User: The target is a putative enoyl-CoA hydratase 1 from Gordonia insulae: MRHYGIVRQEKSLVPPLLVAGRARAAGRISAAEGLWAVSGVRVFEDLDDLVSSVGVVLGPTPWRRIDAQAIAGFASAVAPAQRFTRVVGHEYDLVSPDFLLSLIPGFVAQMRRIRGMRSGVNYGVDRVVYPSVVHVGDRVRARSTLAAVDWTGPASVALVASTDVEVCSDDEATTDGCRVALRGNLLSRIYC

The starting minibinder is: MNKFVDSLAKMVAEAQRLMTEFAKKHGVSASQVEISVRWNLDPGDDPDFDLDDLPLRPTIEVLD

This is the structural model for those sequences.
């Protein structure tokens, strides 16, 4: 119960396959949905479904290795003249905080889909912290909880997704050594 | 269509700018700060607002 957050390396950091079996206890996920939805994309049928799903845990996403090519591609897209190795103190091995934050749209797409959505806007990122550094070669994945969903109009909602990006290094054989690399609230507006 | 991606890209850029400036001025690392960036306007029900017309409201704090 008091074991929230992943930064403290608590027992909640289990292999994805075992988490899939246990996600049923964390929400109203059916046995069949528990086997598929925890490791796959959660589909919300409409805004009423979304509003009634506060507390639902999304993800975790599949692990993604951060390699030098991914960093170079990002640096070219957002800062073509900038080398990624100069963002933080250890110039060659560290993954920048802005690179981690930039992965969020892809992670969101791997966690949820909202049927009938005409548009979505990221309205803010709130209380973002970077508890652990990420090195080139590490693996990352995301996990979110729907913290709040409130109507803003007859076909729109404000959504708060409490999101962790976890990191596990190549040197760690189990998820027991995984840490939180990024934690924050994603503030969105969804229009249907 | 790409408004979700464009809005997040602006948030990322602003968070990076804030982190870089604050860390340089105060000699702290990313692990020592908490950052928030939000639009300073409620678009309500109208998804057609122009992102370029909205100012961002950034904040940053040193963690205890």

Where does it sit?

Expert: Its first strand pairs with the target strand spanning Tyr123 to Val128. Its helix lies across that strand and the target helix carrying Asp98, Leu101 and Pro105, while a loop reaches target Arg189 and Tyr191. All structures here are predicted, and the binding outcomes are computed from them rather than measured.

User: With the starting design as the reference, what does the binder mutation p.Ser7Ala do? Ser7 hydrogen-bonds to the backbone of target Asn122.

Expert: Predicted binding is greatly reduced, and the variant has no reliable placement. Alanine lacks the hydroxyl, which probably helps locate the helix.

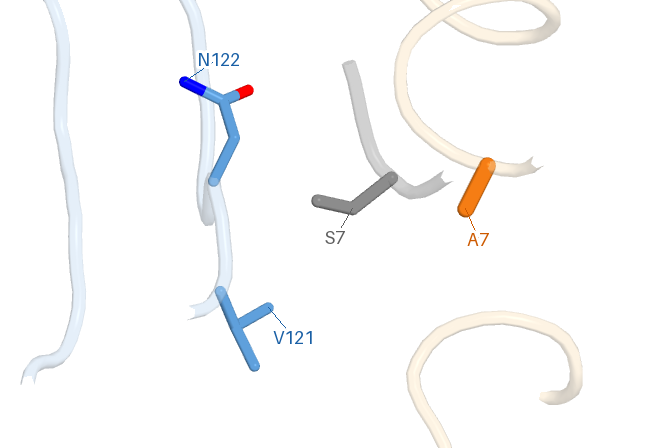
Binder p.Ser7Ala overlaid on the reference pose near Val121 and Asn122, with the old side chain gray, the new one orange and target residues blue. Each close-up shows one of several predicted models, with close polar atoms joined by dashes; the text follows the consensus of the predictions, so the two can differ.

User: What about p.Phe4Leu with p.Gly44Pro? Phe4 lies against target Gly120, Val121 and Asn122, and Gly44's backbone hydrogen-bonds to target Tyr191.

Expert: Again predicted binding is sharply reduced, leaving the pose uncertain. Leucine offers less surface and proline restricts the loop, so either could be responsible.

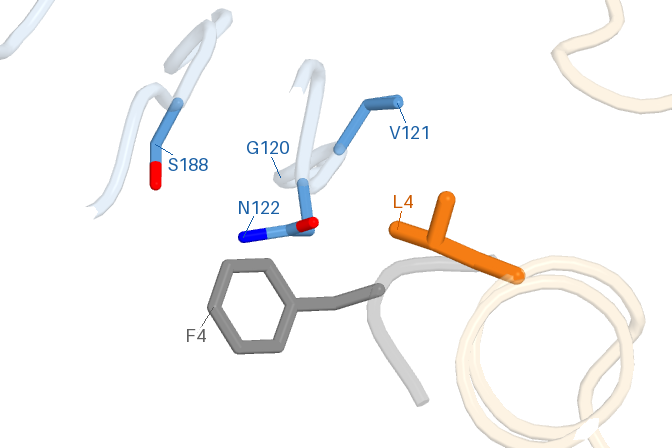
Binder p.Phe4Leu overlaid on the reference pose, beside target Gly120, Val121 and Asn122.

User: Arg38, on the binder strand, forms a salt bridge with target Asp126. How does p.Arg38Val fare?

Expert: It reduces predicted binding. Valine touches target Leu187, but that apparently cannot replace arginine's reach and positive charge.

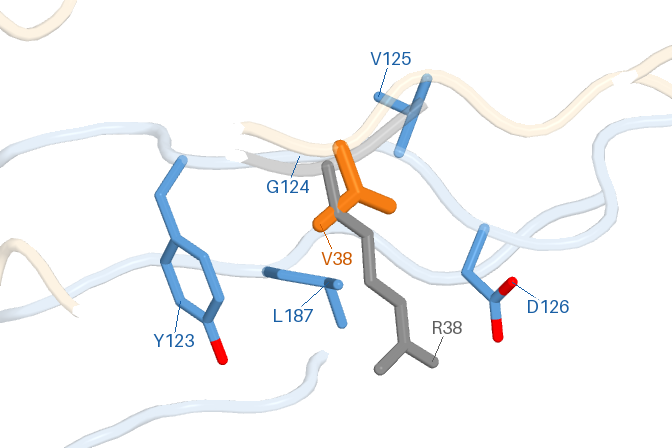
Binder p.Arg38Val with target Tyr123, Asp126 and Leu187.

User: Suppose p.Ser7Ala, at the Asn122 contact, comes with p.Glu34Val. Glu34 pairs with target Arg127 and touches Val129.

Expert: Predicted binding is heavily reduced, and no dependable pose emerges. The serine mutation did that alone, so this says little about Val34.

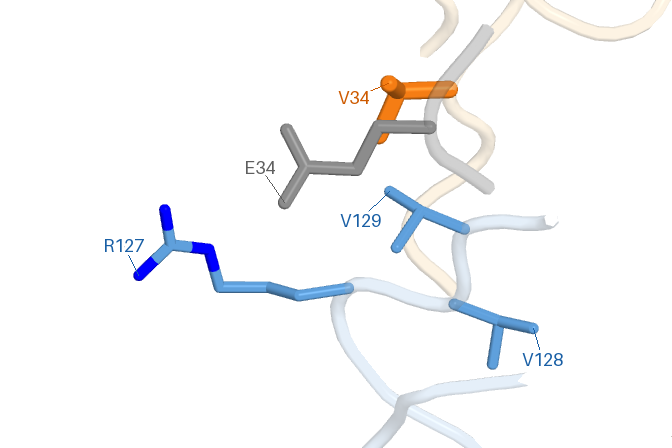
Binder p.Glu34Val overlaid on the reference pose, near target Arg127 and Val129.

User: And p.Phe4Pro with p.Gln16Lys? Phe4 has a backbone hydrogen bond to target Gly120, and Gln16 touches target Asp98.

Expert: For this pair, predicted binding is reduced. Lys16 makes a salt bridge with Asp98, and Pro4's backbone bonds to target Asn122, but the Gly120 bond disappears and binder Ser7 loses Asn122. Proline may disturb the helix's seating, though neither mutation is isolated.

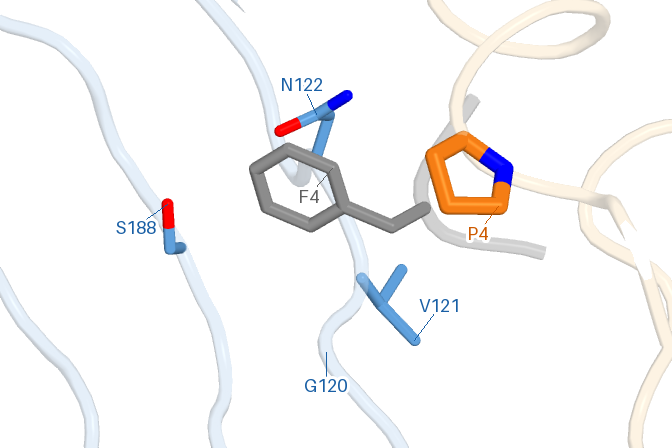
Binder p.Phe4Pro beside target Gly120, Val121 and Asn122.

User: What if that Asp98 neighbor becomes aromatic, in p.Gln16Tyr?

Expert: Predicted binding is reduced. Tyr16 meets target Phe84 instead of Asp98, suggesting that a flexible polar side chain better suits this acidic spot.

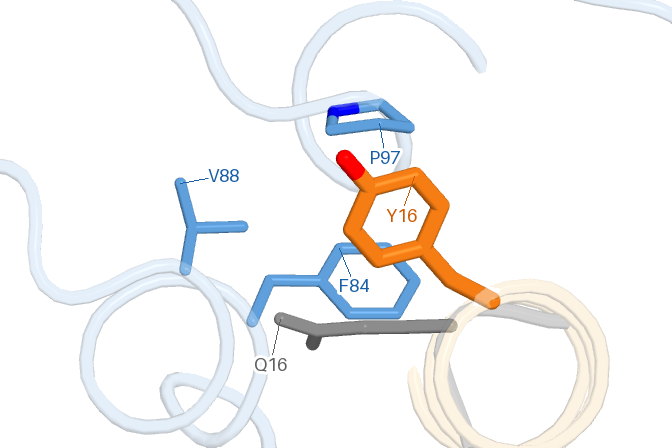
Binder p.Gln16Tyr near target Phe84, Val88 and Pro97, with the old binder overlaid on the new pose.

User: How about p.Arg38Glu, reversing the charge that pairs with target Asp126?

Expert: The reduction in predicted binding is large, with no credible placement. Glutamate probably repels Asp126, which would explain why it fares worse than neutral valine.

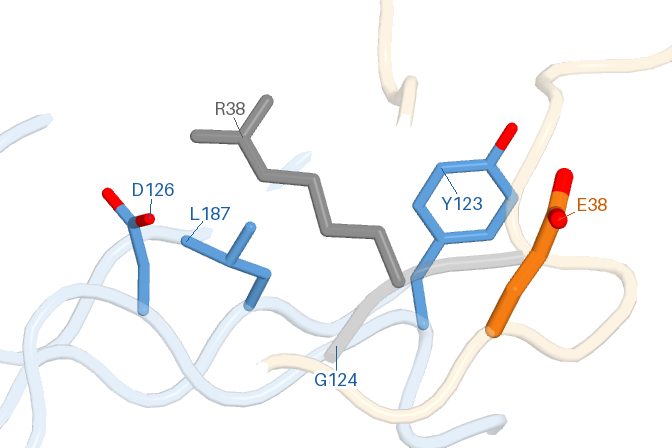
Binder p.Arg38Glu overlaid on the reference pose, near target Asp126 and Leu187.

User: Leu8, in the binder helix, touches target Ile104, Pro105 and Asn122. What happens with p.Leu8Trp?

Expert: Predicted binding is improved, and this variant becomes the reference. The pose shifts, and tryptophan keeps those partners, adds target Leu101 and Val125, and hydrogen-bonds to Leu101's backbone. Its broad ring probably fills the space between target helix and strand, while its NH supplies a donor that leucine lacks.

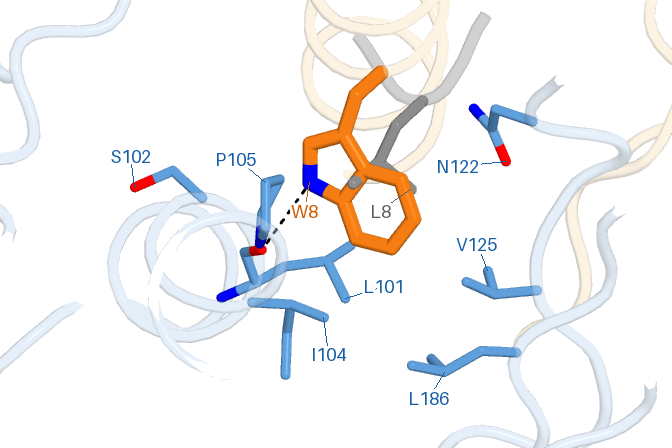
Binder p.Leu8Trp among target Leu101, Ile104, Pro105, Asn122 and Val125.

User: What does p.Glu34Tyr do to the pairing with target Arg127 and the contact with Val129?

Expert: Predicted binding is essentially unchanged, so the reference stays. In a shifted pose, tyrosine touches both residues, while binder Glu61 takes over the salt bridge, perhaps compensating.

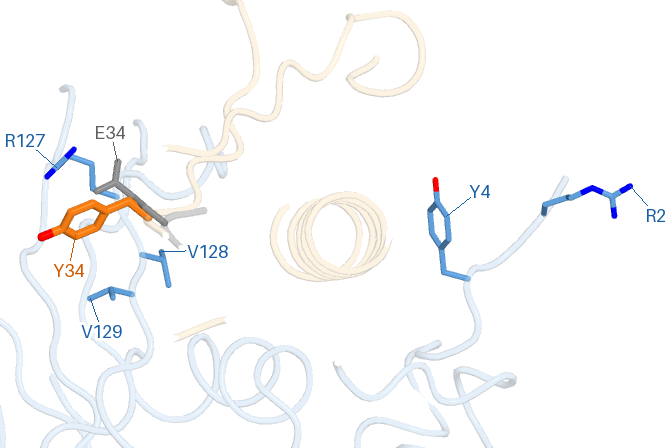
Binder p.Glu34Tyr beside target Arg127, Val128 and Val129.

User: And p.Ala13Val with p.Ser29Tyr? Neither original residue consistently touches the target.

Expert: They leave predicted binding about unchanged and are not kept. The pose moves, but Val13 only grazes target Val78 and Tyr29 finds no lasting partner, so they seem peripheral.

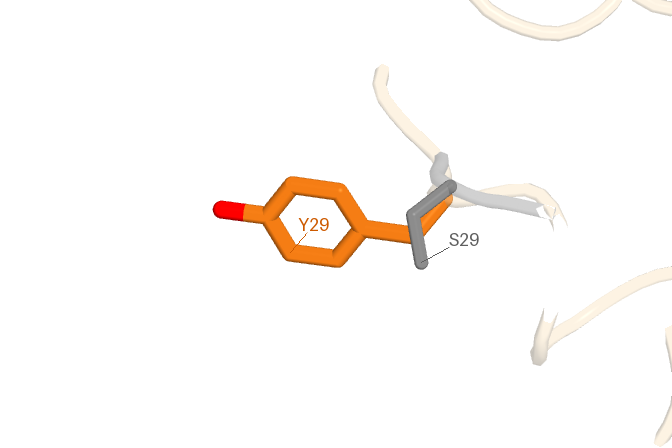
Binder p.Ser29Tyr, with the old binder overlaid on the new pose and no target residue close enough to draw.

User: What about p.Gln16Lys with p.Pro43Asp? Gln16 now touches target Gln82 and Asp98, and Pro43 touches target Tyr123.

Expert: Together they improve predicted binding, and both enter the reference. Lys16 stays against Asp98, while Asp43 has no consistent partner. The pose shifts, and binder Ser7 gains a hydrogen bond to target Asn122. Lysine plausibly suits the nearby acid, but neither mutation can take sole credit.

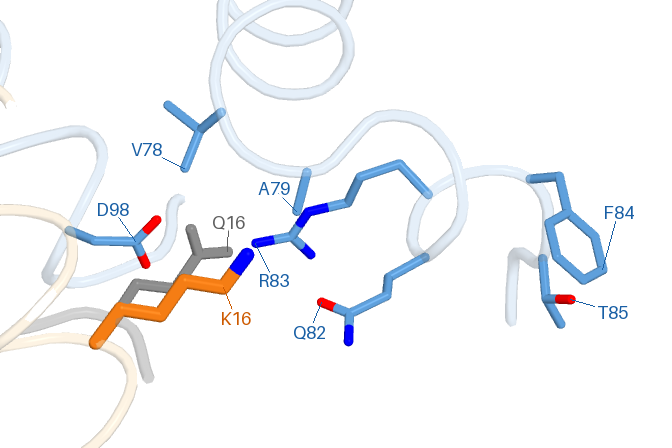
Binder p.Gln16Lys near target Gln82, Phe84 and Asp98.

User: Phe4 now contacts target Met117, Gly120, Val121 and Asn122. How does p.Phe4Tyr compare?

Expert: Predicted binding is about unchanged, and the reference stands. Tyrosine keeps those partners except Met117, and its hydroxyl finds no bond, so it seems to act much like phenylalanine.

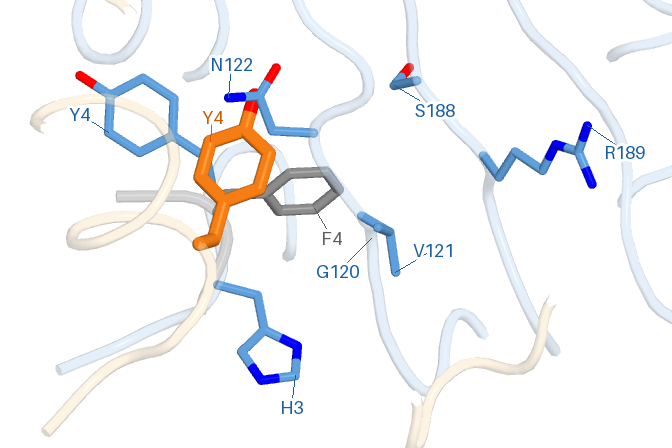
Binder p.Phe4Tyr beside target Gly120, Val121 and Asn122.

User: And p.Phe4Tyr, at that same patch, with p.Thr59Glu? Thr59, on the binder's second strand, has no regular target contact.

Expert: This time predicted binding is improved, making the pair part of the reference. Tyr4 hydrogen-bonds to target Arg112 and, through its backbone, to Gly120 and Asn122. Since tyrosine alone made little difference, Glu59 appears to contribute, alone or in combination. It has no steady partner, so the contacts do not explain how.

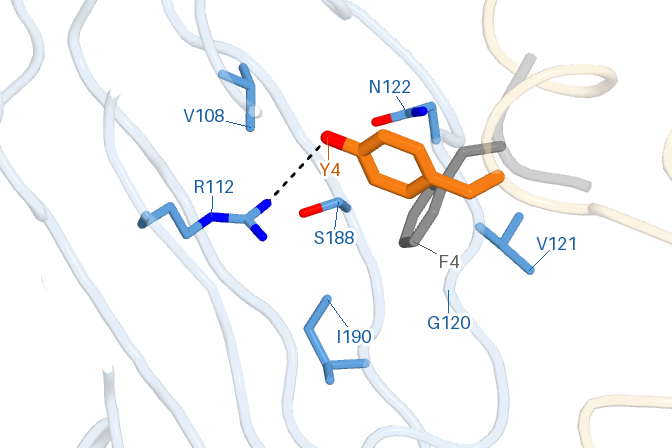
Binder p.Phe4Tyr with target Arg112, Gly120 and Asn122.

User: What follows from p.Tyr4Glu, given those bonds to target Arg112, Gly120 and Asn122?

Expert: Predicted binding is reduced. The pose shifts, Glu4 touches target Ile6 instead, and binder Lys3 and Ser7 lose contact with target Val121. The ring probably helps seat this end of the helix.

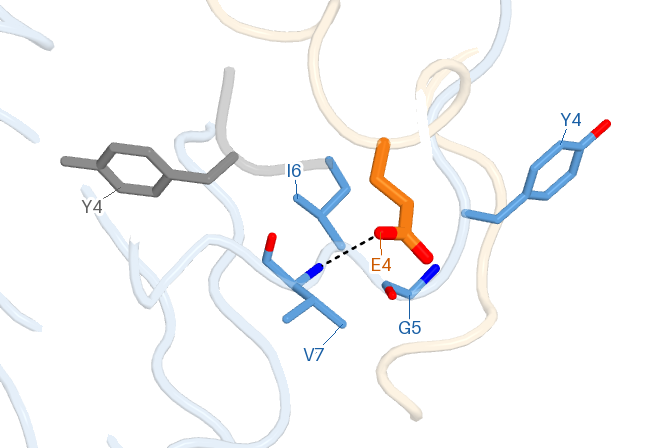
Binder p.Tyr4Glu near target Gly5, Ile6 and Val7, with the old binder overlaid on the new pose.

User: Met11 rests against target Gly124 and Val125. What does p.Met11Val do?

Expert: It improves predicted binding and joins the reference. Valine keeps both partners and adds target Asn122, perhaps because a compact side chain fits closely over the strand. Elsewhere, binder Tyr4 trades its Arg112 bond for contact with target Pro105, and binder Arg38 loses its Asp126 salt bridge but touches target Tyr123.

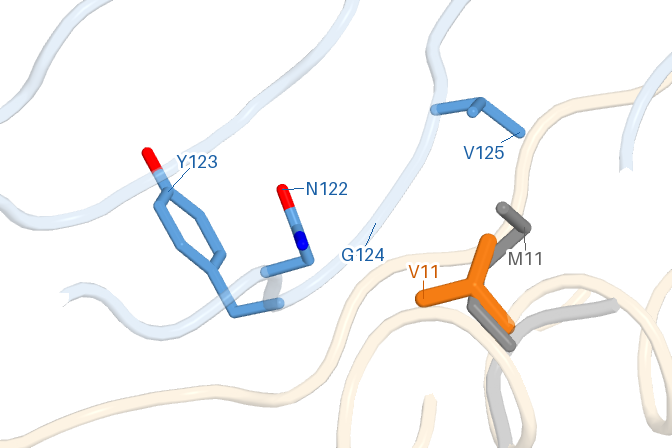
Binder p.Met11Val against target Asn122, Gly124 and Val125.

User: Which design is best overall?

Expert: That last variant, carrying p.Phe4Tyr, p.Leu8Trp, p.Met11Val, p.Gln16Lys, p.Pro43Asp and p.Thr59Glu. Its predicted binding is greatly improved over the start, with a confidently modelled interface: MNKYVDSWAKVVAEAKRLMTEFAKKHGVSASQVEISVRWNLDDGDDPDFDLDDLPLRPEIEVLD

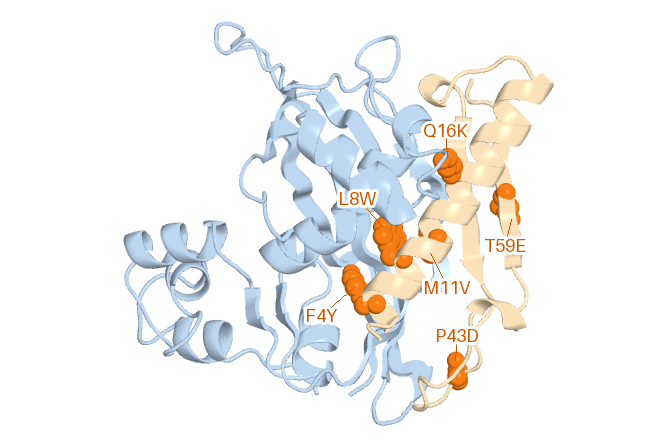
The final complex, with the target pale blue, the binder pale orange and side chains differing from the start as orange spheres.

User: What does this target want from a binder?

Expert: The predictions favor backbone pairing of binder Ile35, Val37 and Trp39 with the target strand, beside a closely fitted helix. That helix does best with an aromatic ring at position 4 near target Gly120, Ser7 bonding to target Asn122, Trp8 between target Leu101 and Val125, and compact Val11 over target Gly124.

Around this core, the best design pairs binder Lys16 with target Asp98 and binder Asp43 with target Arg189, and includes Glu59, though their separate contributions are unresolved. Arginine is favored at binder position 38, even without a persistent salt bridge, while position 34 accepts glutamate or tyrosine.

The predictions argue against removing Ser7's hydroxyl, placing glutamate at 4, tyrosine at 16, or valine and especially glutamate at 38. Proline at 4 or 44 is suspect, but appears only alongside other mutations.